# Swap by swap: a nanobody against a TusA-related sulfurtransferase

A tryptophan sits on a helix of our target, a TusA-related sulfurtransferase, among a mix of hydrophobic and acidic side chains. We follow a nanobody aimed at this patch, with each step making one swap in the best design so far. All structures and binding outcomes here are computer predictions, not measurements.

Target sequence: MITMSESISPDETVDSRGAACPGPLMDLIGKVQDADPGTVIELQTSDSGSKGDVPEWIDEAGHELLDTVEHDDYWSIYVEKTD

Starting nanobody: QVQLQESGGGLVQPGGSLRLSCAASGFTSRFSAMSWVRQAPGEGREWVSSIVSPFDAPYYADSVKGRFTIARDNVKNTLYLLMDSLKSDDTAVYYCAKADLLYIRVEYMDYWGQGTQVTVSS

Predicted starting complex, target first:
């Protein structure tokens, strides 16, 4: 029996549910600037535009997208600050 | 290469208005922030306002909110700061700055102009 871990244990959670683009992305960027390398941040967003833009920003910024988890009415995007 | 050139500074009375311009060239990044930062004599640099691409979303420091307006003309590739209800505390050199990747904190800005002086005095 293999138990898939769906729970990444974030060091920080940014709750941006209900905010429109670019609010969720800008909230994440603020948290990333405050964090040390290796910090795992969960961003919670209900905005589909942000769900698309956030992974693109993570890639361009050189951080690591760990997972995107879909819930009933929002997404959790997990990112690790790499430097 | 990114080049930024400010203009529009000057001497104005309290309560007056000025419009600053920043001509920009050499842009390459889809995600970027264009910002105004000011420095008063003997003080550190203070972030004033930013506009973030591609969203055209404006952000303001509390000290200027409701009095200053940031705008960008994408055809002319020019950033503006409309300053209304100017106070003596607004006296500073105003810099145009650009950061890739949407950073709007002063320590993360990659490109800087030479600055334009704004003086508010009677």
């Amino acid at each position: 029996m293999i138990t898939m871990s769906e729970s990444i244990s974030p060091d920080e959670t940014v709750d941006s549910r209900g905010a429109a683009c670019p609010g969720p992305l800008m909230d994440l960027i603020g948290k990333v600037q405050d964090a040390d390398p290796g910090t795992v941040i969960e961003l919670q967003t209900s905005d589909s535009g942000s769900k698309g833009d956030v992974p693109e920003w993570i890639d361009e910024a050189g951080h690591e997208l760990l997972d995107t988890v879909e819930h009933d009415d929002y997404w959790s995007i997990y990112v690790e600050k790499t430097d | 290469q990114v080049q930024l050139q400010e203009s529009g500074g000057g001497l104005v009375q309290p309560g007056g208005s000025l419009r600053l311009s920043c001509a920009a060239s050499g842009f390459t990044s889809r995600f970027s922030a264009m910002s105004w930062v000011r420095q008063a004599p003997g003080e550190g640099r203070e972030w004033v306002s930013s506009i973030v691409s591609p969203f055209d979303a404006p952000y303001y420091a509390d000290s200027v909110k409701g009095r200053f307006t940031i705008a960008r003309d994408n055809v002319k590739n020019t950033l503006y700061l409309l300053m209304d209800s100017l106070k003596s505390d607004d006296t500073a050199v105003y810099y145009c700055a650009k950061a890739d990747l949407l950073y709007i904190r002063v320590e993360y800005m990659d490109y800087w102009g030479q600055g334009t002086q704004v003086t508010v005095s009677s």

Residues are numbered sequentially along each chain, without an antibody numbering scheme. The target's tryptophan is Trp57, and the binder's three recognition loops are CDR1, CDR2 and CDR3.

## Step 1: Tyr108→Ser

Q: The binder's Tyr108, in CDR3, rests against target Gln33. Is predicted binding up, down or flat with serine there?

A: Up. Ser108 hydrogen-bonds to Gln33, which may suit that polar amide better than a bulky ring does. Binder Phe55 loses touch with target Cys21, but the swap is kept.

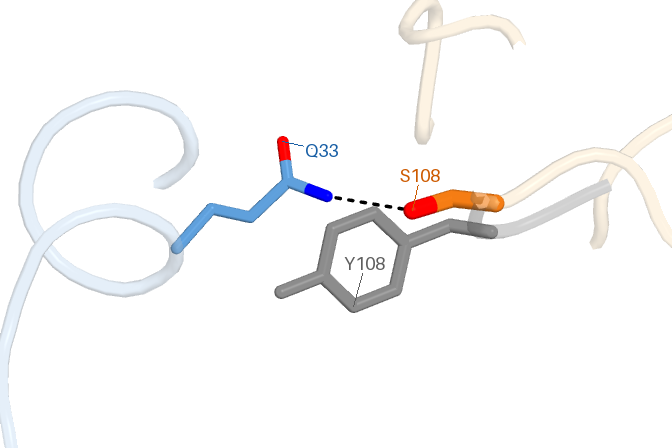
Tyr108→Ser beside target Gln33, with the old side chain gray, the new one orange and target residues blue. Throughout, dashed lines are the polar contacts of just the one model drawn; the text goes by what most predictions agree on, which may be fewer bonds.

## Step 2: Leu101→Ser

Q: In CDR3, Leu101 lies against target Glu60 and Ala61 while its backbone hydrogen-bonds to Trp57. Will the target be bound less tightly after a swap to serine?

A: Yes, far less tightly, the prediction says. Ser101 holds no steady contact, and binder Arg105 loses its hydrogen bond to the backbone of target Gly30. Leucine's bulk probably helps seat the loop.

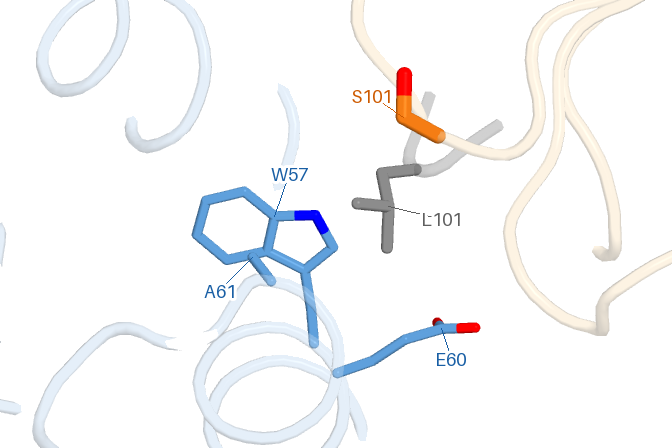
Leu101→Ser with target Trp57, Glu60 and Ala61.

## Step 3: Leu102→Gly

Q: Next along CDR3, Leu102 nestles among target Leu25, Met26 and Ile29. Would glycine hurt how this binder sticks?

A: Yes, it's predicted to hurt badly. Gly102 only grazes Ile29, and binder Arg105 loses a hydrogen bond to target Gln33. Removing the side chain likely leaves a hydrophobic patch uncovered.

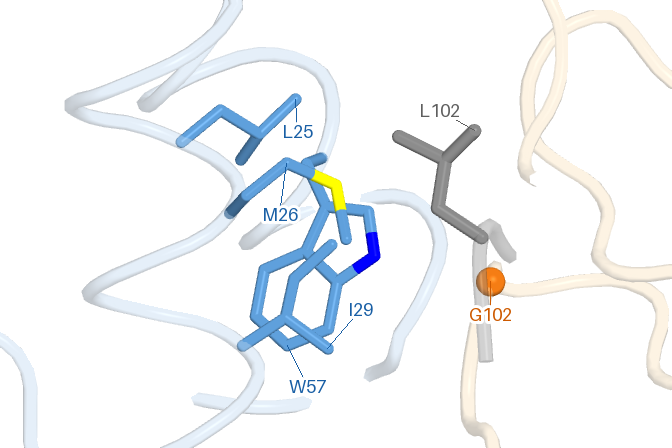
Leu102→Gly with target Leu25, Met26, Ile29 and Trp57.

## Step 4: Leu101→Val

Q: Valine replaces binder Leu101, which contacts target Trp57, Glu60 and Ala61. Which word fits the predicted binding, stronger or weaker?

A: Weaker. Val101 touches Trp57 and Ala61 but not Glu60. The backbone bond to Trp57 passes to binder Leu102, which lets go of target Leu25 and Met26. The shorter, branched side chain seems to shift the loop.

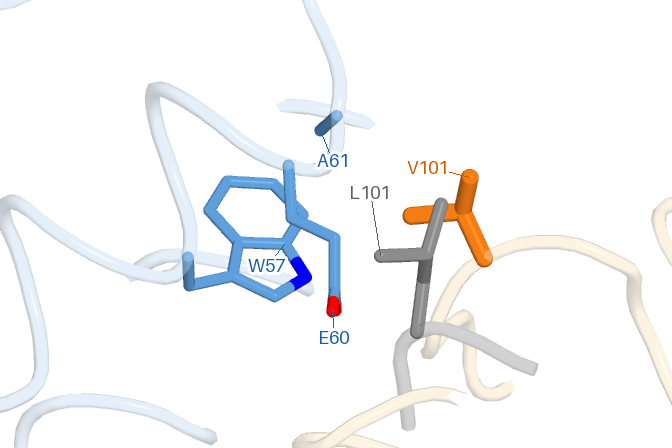
Leu101→Val with target Trp57, Glu60 and Ala61.

## Step 5: Tyr59→Val

Q: Tyr59, in CDR2, just brushes target Pro22 and Met26. Does the valine variant bind less or more avidly than the best design so far?

A: Less avidly, as modelled. Val59 has no lasting contact, and binder Val52 comes away from Met26. The tyrosine may help support its neighbors.

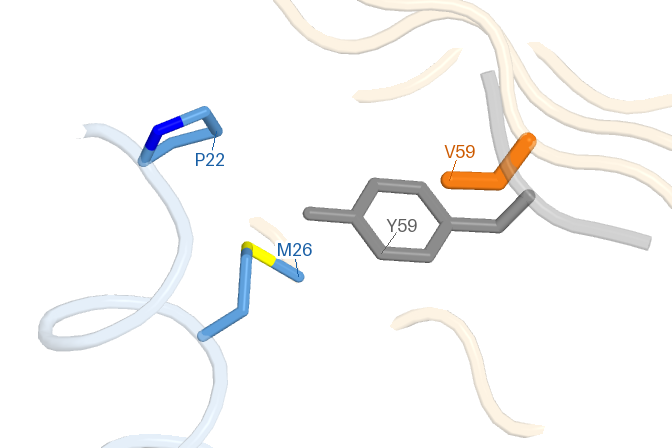
Tyr59→Val with target Pro22 and Met26.

## Step 6: Leu101→Phe

Q: Phenylalanine now takes binder Leu101's place by target Trp57, Glu60 and Ala61. Is computed binding diminished?

A: Yes, diminished. Phe101 keeps those contacts, and binder Tyr103 gains a hydrogen bond to target His63. However, binder Leu102 loses target Leu25, and binder Arg105 loses its bond to target Gln33. The ring may fit only at its neighbors' expense, so leucine stays.

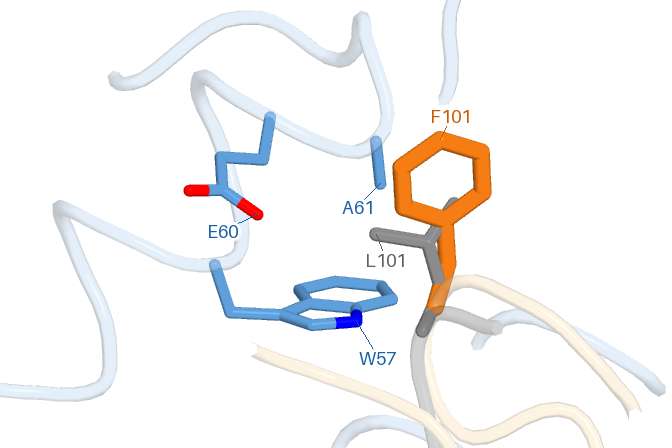
Leu101→Phe with target Trp57, Glu60 and Ala61.

## Step 7: Asp110→Gln

Q: Asp110, in CDR3, has no stable contact with the target. Up, down or flat: where does predicted binding go with glutamine?

A: Up, and the swap is carried forward. Gln110 makes no stable contact either. Binder Phe55 regains target Cys21, but that also happens in several losing variants, so contacts don't explain the gain. Shedding a negative charge may help against an acidic target.

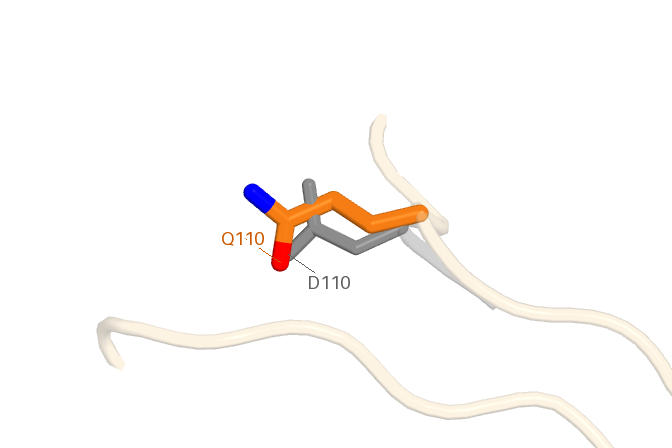
Asp110→Gln, with no target residue near enough to draw.

## Step 8: Ser29→Gly

Q: Ser29, in CDR1, also lacks a steady partner. Will the target be bound less tightly with glycine there?

A: No, about equally tightly in the prediction. Gly29 finds no partner either, although binder Arg30 now leans on target Glu56. The serine side chain appears to matter little, and the swap is not kept.

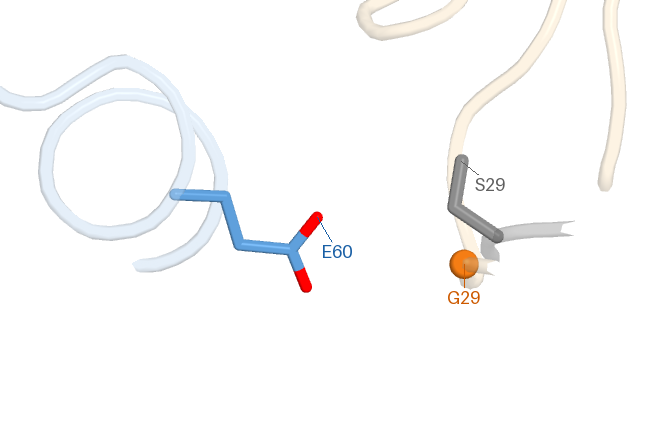
Ser29→Gly with target Glu60.

## Step 9: Leu102→Gly

Q: With Gln110 in place, the binder's Leu102 still sits against target Leu25, Met26 and Ile29. Would glycine hurt here?

A: Yes, it's expected to hurt. Gly102 merely skims Met26 and Ile29, and binder Ile104 slips off Met26. Lost hydrophobic contact is again the likely cause.

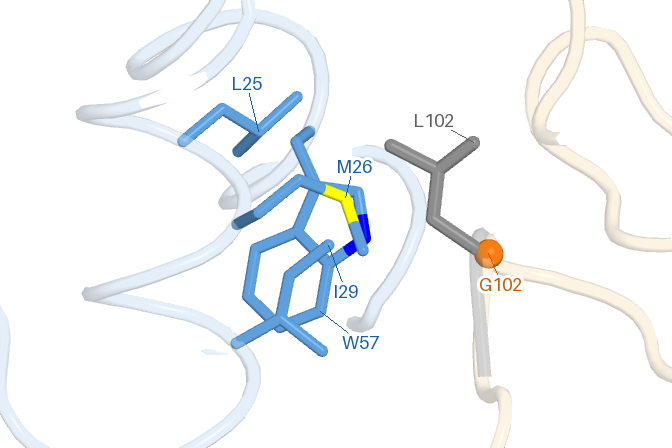
Leu102→Gly with target Leu25, Met26, Ile29 and Trp57.

## Step 10: Tyr59→Arg

Q: Arginine replaces binder Tyr59, which lightly touches target Pro22 and Met26. Pick the word for the modelled binding: stronger or weaker?

A: Weaker, by a lot. Arg59 only brushes Met26, and binder Arg30 loses a salt bridge to target Asp53. Added positive charge is apparently no general recipe for this acidic target.

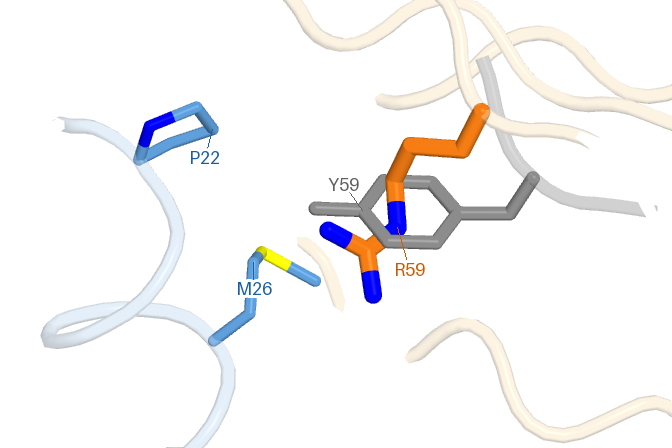
Tyr59→Arg with target Pro22 and Met26.

## Step 11: Tyr59→His

Q: Histidine puts a smaller ring where binder Tyr59 skims target Pro22 and Met26. Would you expect less or more avid binding?

A: Far less avid, by the prediction. His59 keeps only a faint touch on Met26. So small a change in contacts doesn't explain so large a drop. Tyrosine stays.

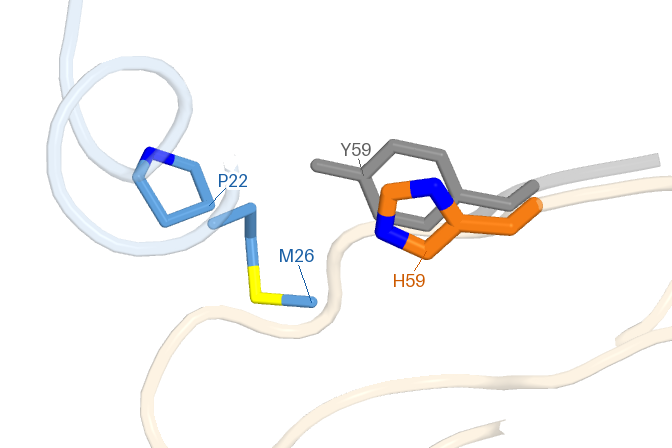
Tyr59→His with target Pro22 and Met26.

## Step 12: Ala57→Val

Q: The binder's Ala57, in CDR2, rests on target Pro22. Is binding diminished in the valine variant?

A: No, predicted binding is about the same. Val57 rests on Pro22 too, suggesting room for a little more bulk but no reward for it. Alanine is retained.

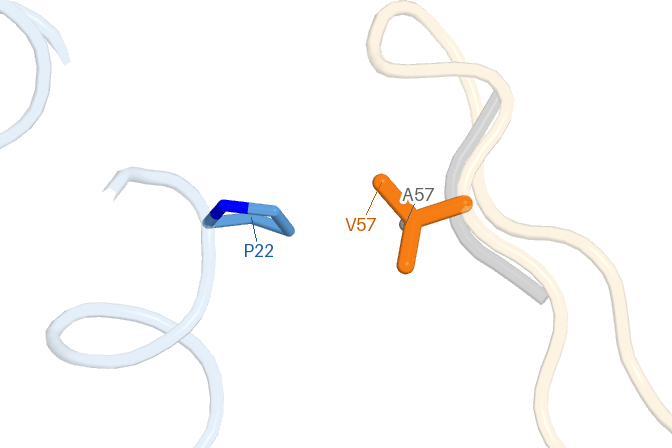
Ala57→Val with target Pro22.

## Step 13: Ile104→Trp

Q: Ile104, in CDR3, presses on target Met26. Does tryptophan send computed binding up or down, or leave it flat?

A: Down, sharply. Trp104 reaches target Gly30 as well as Met26, but binder Leu102 loses target Leu25, and binder Arg105 loses its bond to target Gln33. The big ring probably crowds the loop out of position.

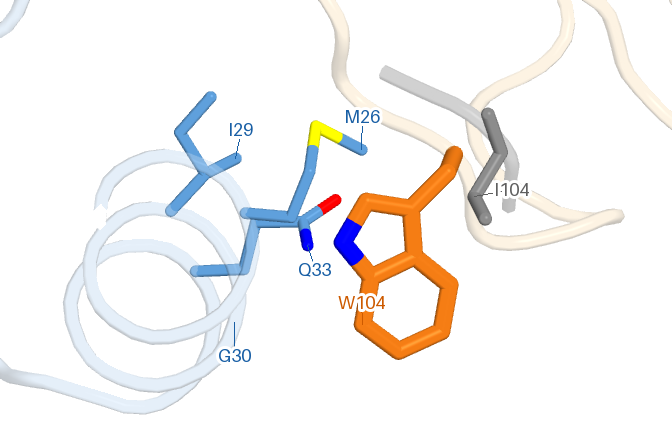
Ile104→Trp with target Met26, Ile29, Gly30 and Gln33.

## Step 14: Tyr103→Arg

Q: Tyr103, in CDR3, spans target Ile29, Gln33 and Trp57. Will arginine hold the target less tightly?

A: Yes, less tightly, as modelled. Arg103 keeps only Gln33, and binder Arg105 loses its hydrogen bond to that residue. A flexible, charged chain seems a poor substitute for a ring against Ile29 and Trp57.

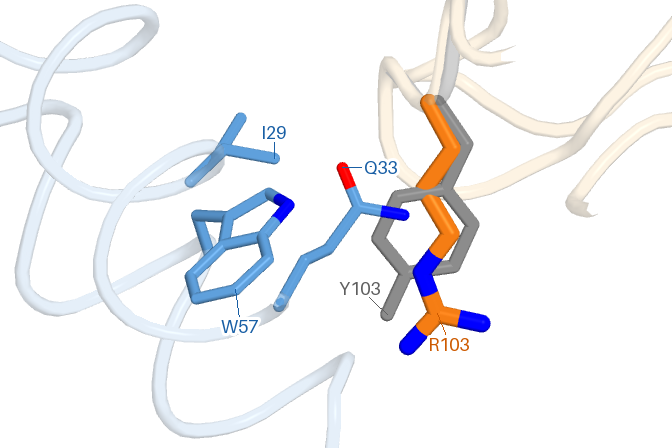
Tyr103→Arg with target Ile29, Gln33 and Trp57.

## Step 15: Phe55→Arg

Q: Phe55, in CDR2, tucks against target Cys21, Pro22, Leu25 and Asp53. Would arginine hurt the binder's grip?

A: Yes, it's predicted to hurt a great deal. Arg55 keeps Cys21 and forms a salt bridge with Asp53, but gives up Pro22 and Leu25. The charge pair apparently cannot repay the lost hydrophobic contact.

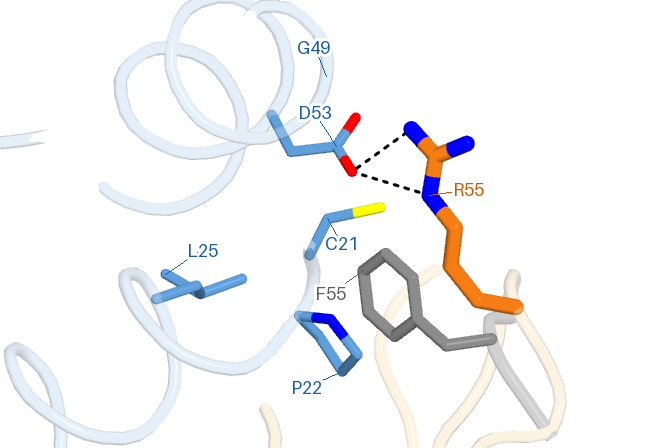
Phe55→Arg with target Cys21, Pro22, Leu25, Gly49 and Asp53.

## Step 16: Arg30→Tyr

Q: Arg30, in CDR1, forms salt bridges with target Asp53 and Glu56. Stronger or weaker: which describes predicted binding with tyrosine?

A: Stronger, and the swap is kept. Tyr30 only grazes Glu56, so the contacts don't account for the gain. The salt bridges may have been worth little, as is common where water competes for the charges.

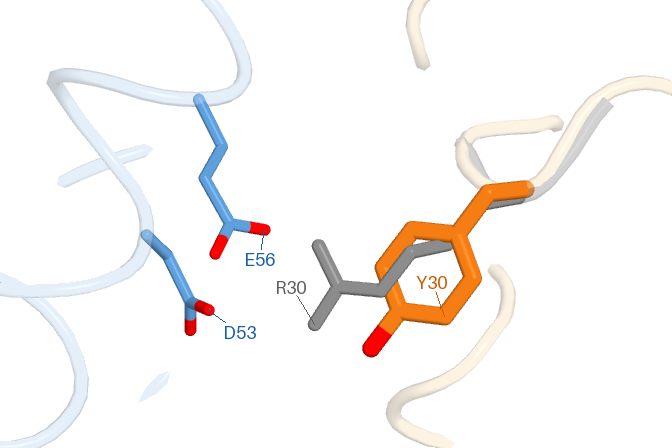
Arg30→Tyr with target Asp53 and Glu56.

## Step 17: Leu102→Gly

Q: In the binder carrying Tyr30, Leu102 still meets target Leu25, Met26 and Ile29. Does a swap to glycine make binding less or more avid?

A: Less avid, the prediction says. Gly102 scarcely reaches Met26 and Ile29, and binder Leu101 no longer lies against target Trp57. Gains elsewhere don't seem to make this leucine dispensable.

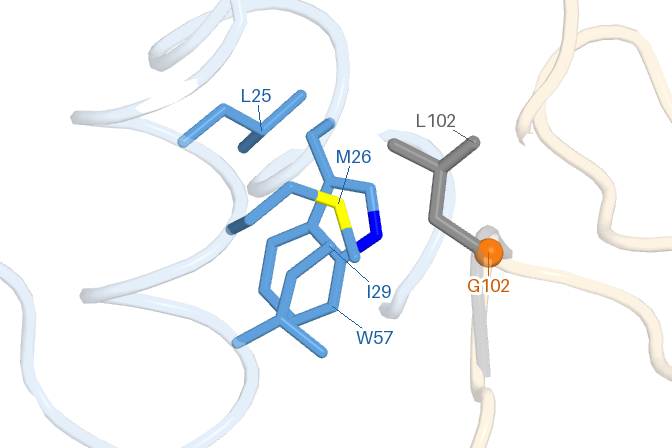
Leu102→Gly with target Leu25, Met26, Ile29 and Trp57.

## The resulting design

The best design overall carries Arg30→Tyr + Tyr108→Ser + Asp110→Gln. It is predicted to bind far better than the starting nanobody, and its interface is modelled with confidence.

Final sequence: QVQLQESGGGLVQPGGSLRLSCAASGFTSYFSAMSWVRQAPGEGREWVSSIVSPFDAPYYADSVKGRFTIARDNVKNTLYLLMDSLKSDDTAVYYCAKADLLYIRVESMQYWGQGTQVTVSS

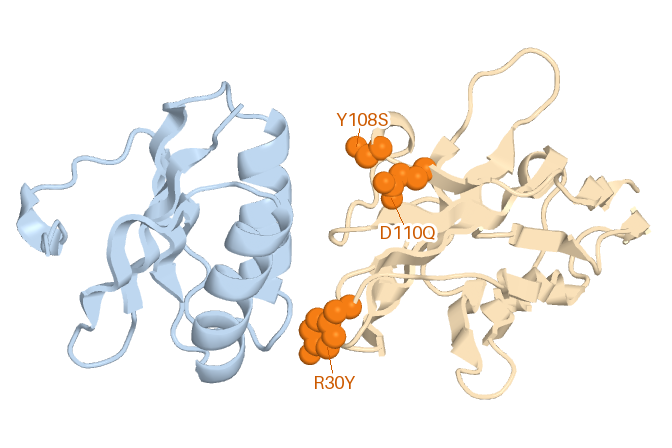
The final complex, with the target pale blue, the binder pale orange and the changed side chains as orange spheres.

## What this target wants from a binder

The predictions favor a closely fitted hydrophobic center in CDR3. Binder Leu101 meets target Trp57, Glu60 and Ala61, and both smaller and larger replacements fare worse. Binder Leu102 covers target Leu25, Met26 and Ile29, while the ring of binder Tyr103 links target Ile29 and Trp57. At binder position 104, isoleucine suits target Met26 far better than tryptophan does.

In CDR2, they favor Phe55 against target Pro22 and Leu25, and tyrosine at binder position 59 despite its light contacts. Binder position 57 accepts alanine or valine.

Around that center, they favor serine at binder position 108, bonding to target Gln33, and uncharged residues at binder positions 30 (tyrosine) and 110 (glutamine). Binder Arg105 is never swapped, but it engages target Gly30, Gln33 and Asp34, and many losing variants disturb its hydrogen bonds.

The predictions argue against trimming the central leucines, forcing large rings into binder positions 101 or 104, and trading the interface's aromatic residues for arginine, even when that buys a salt bridge.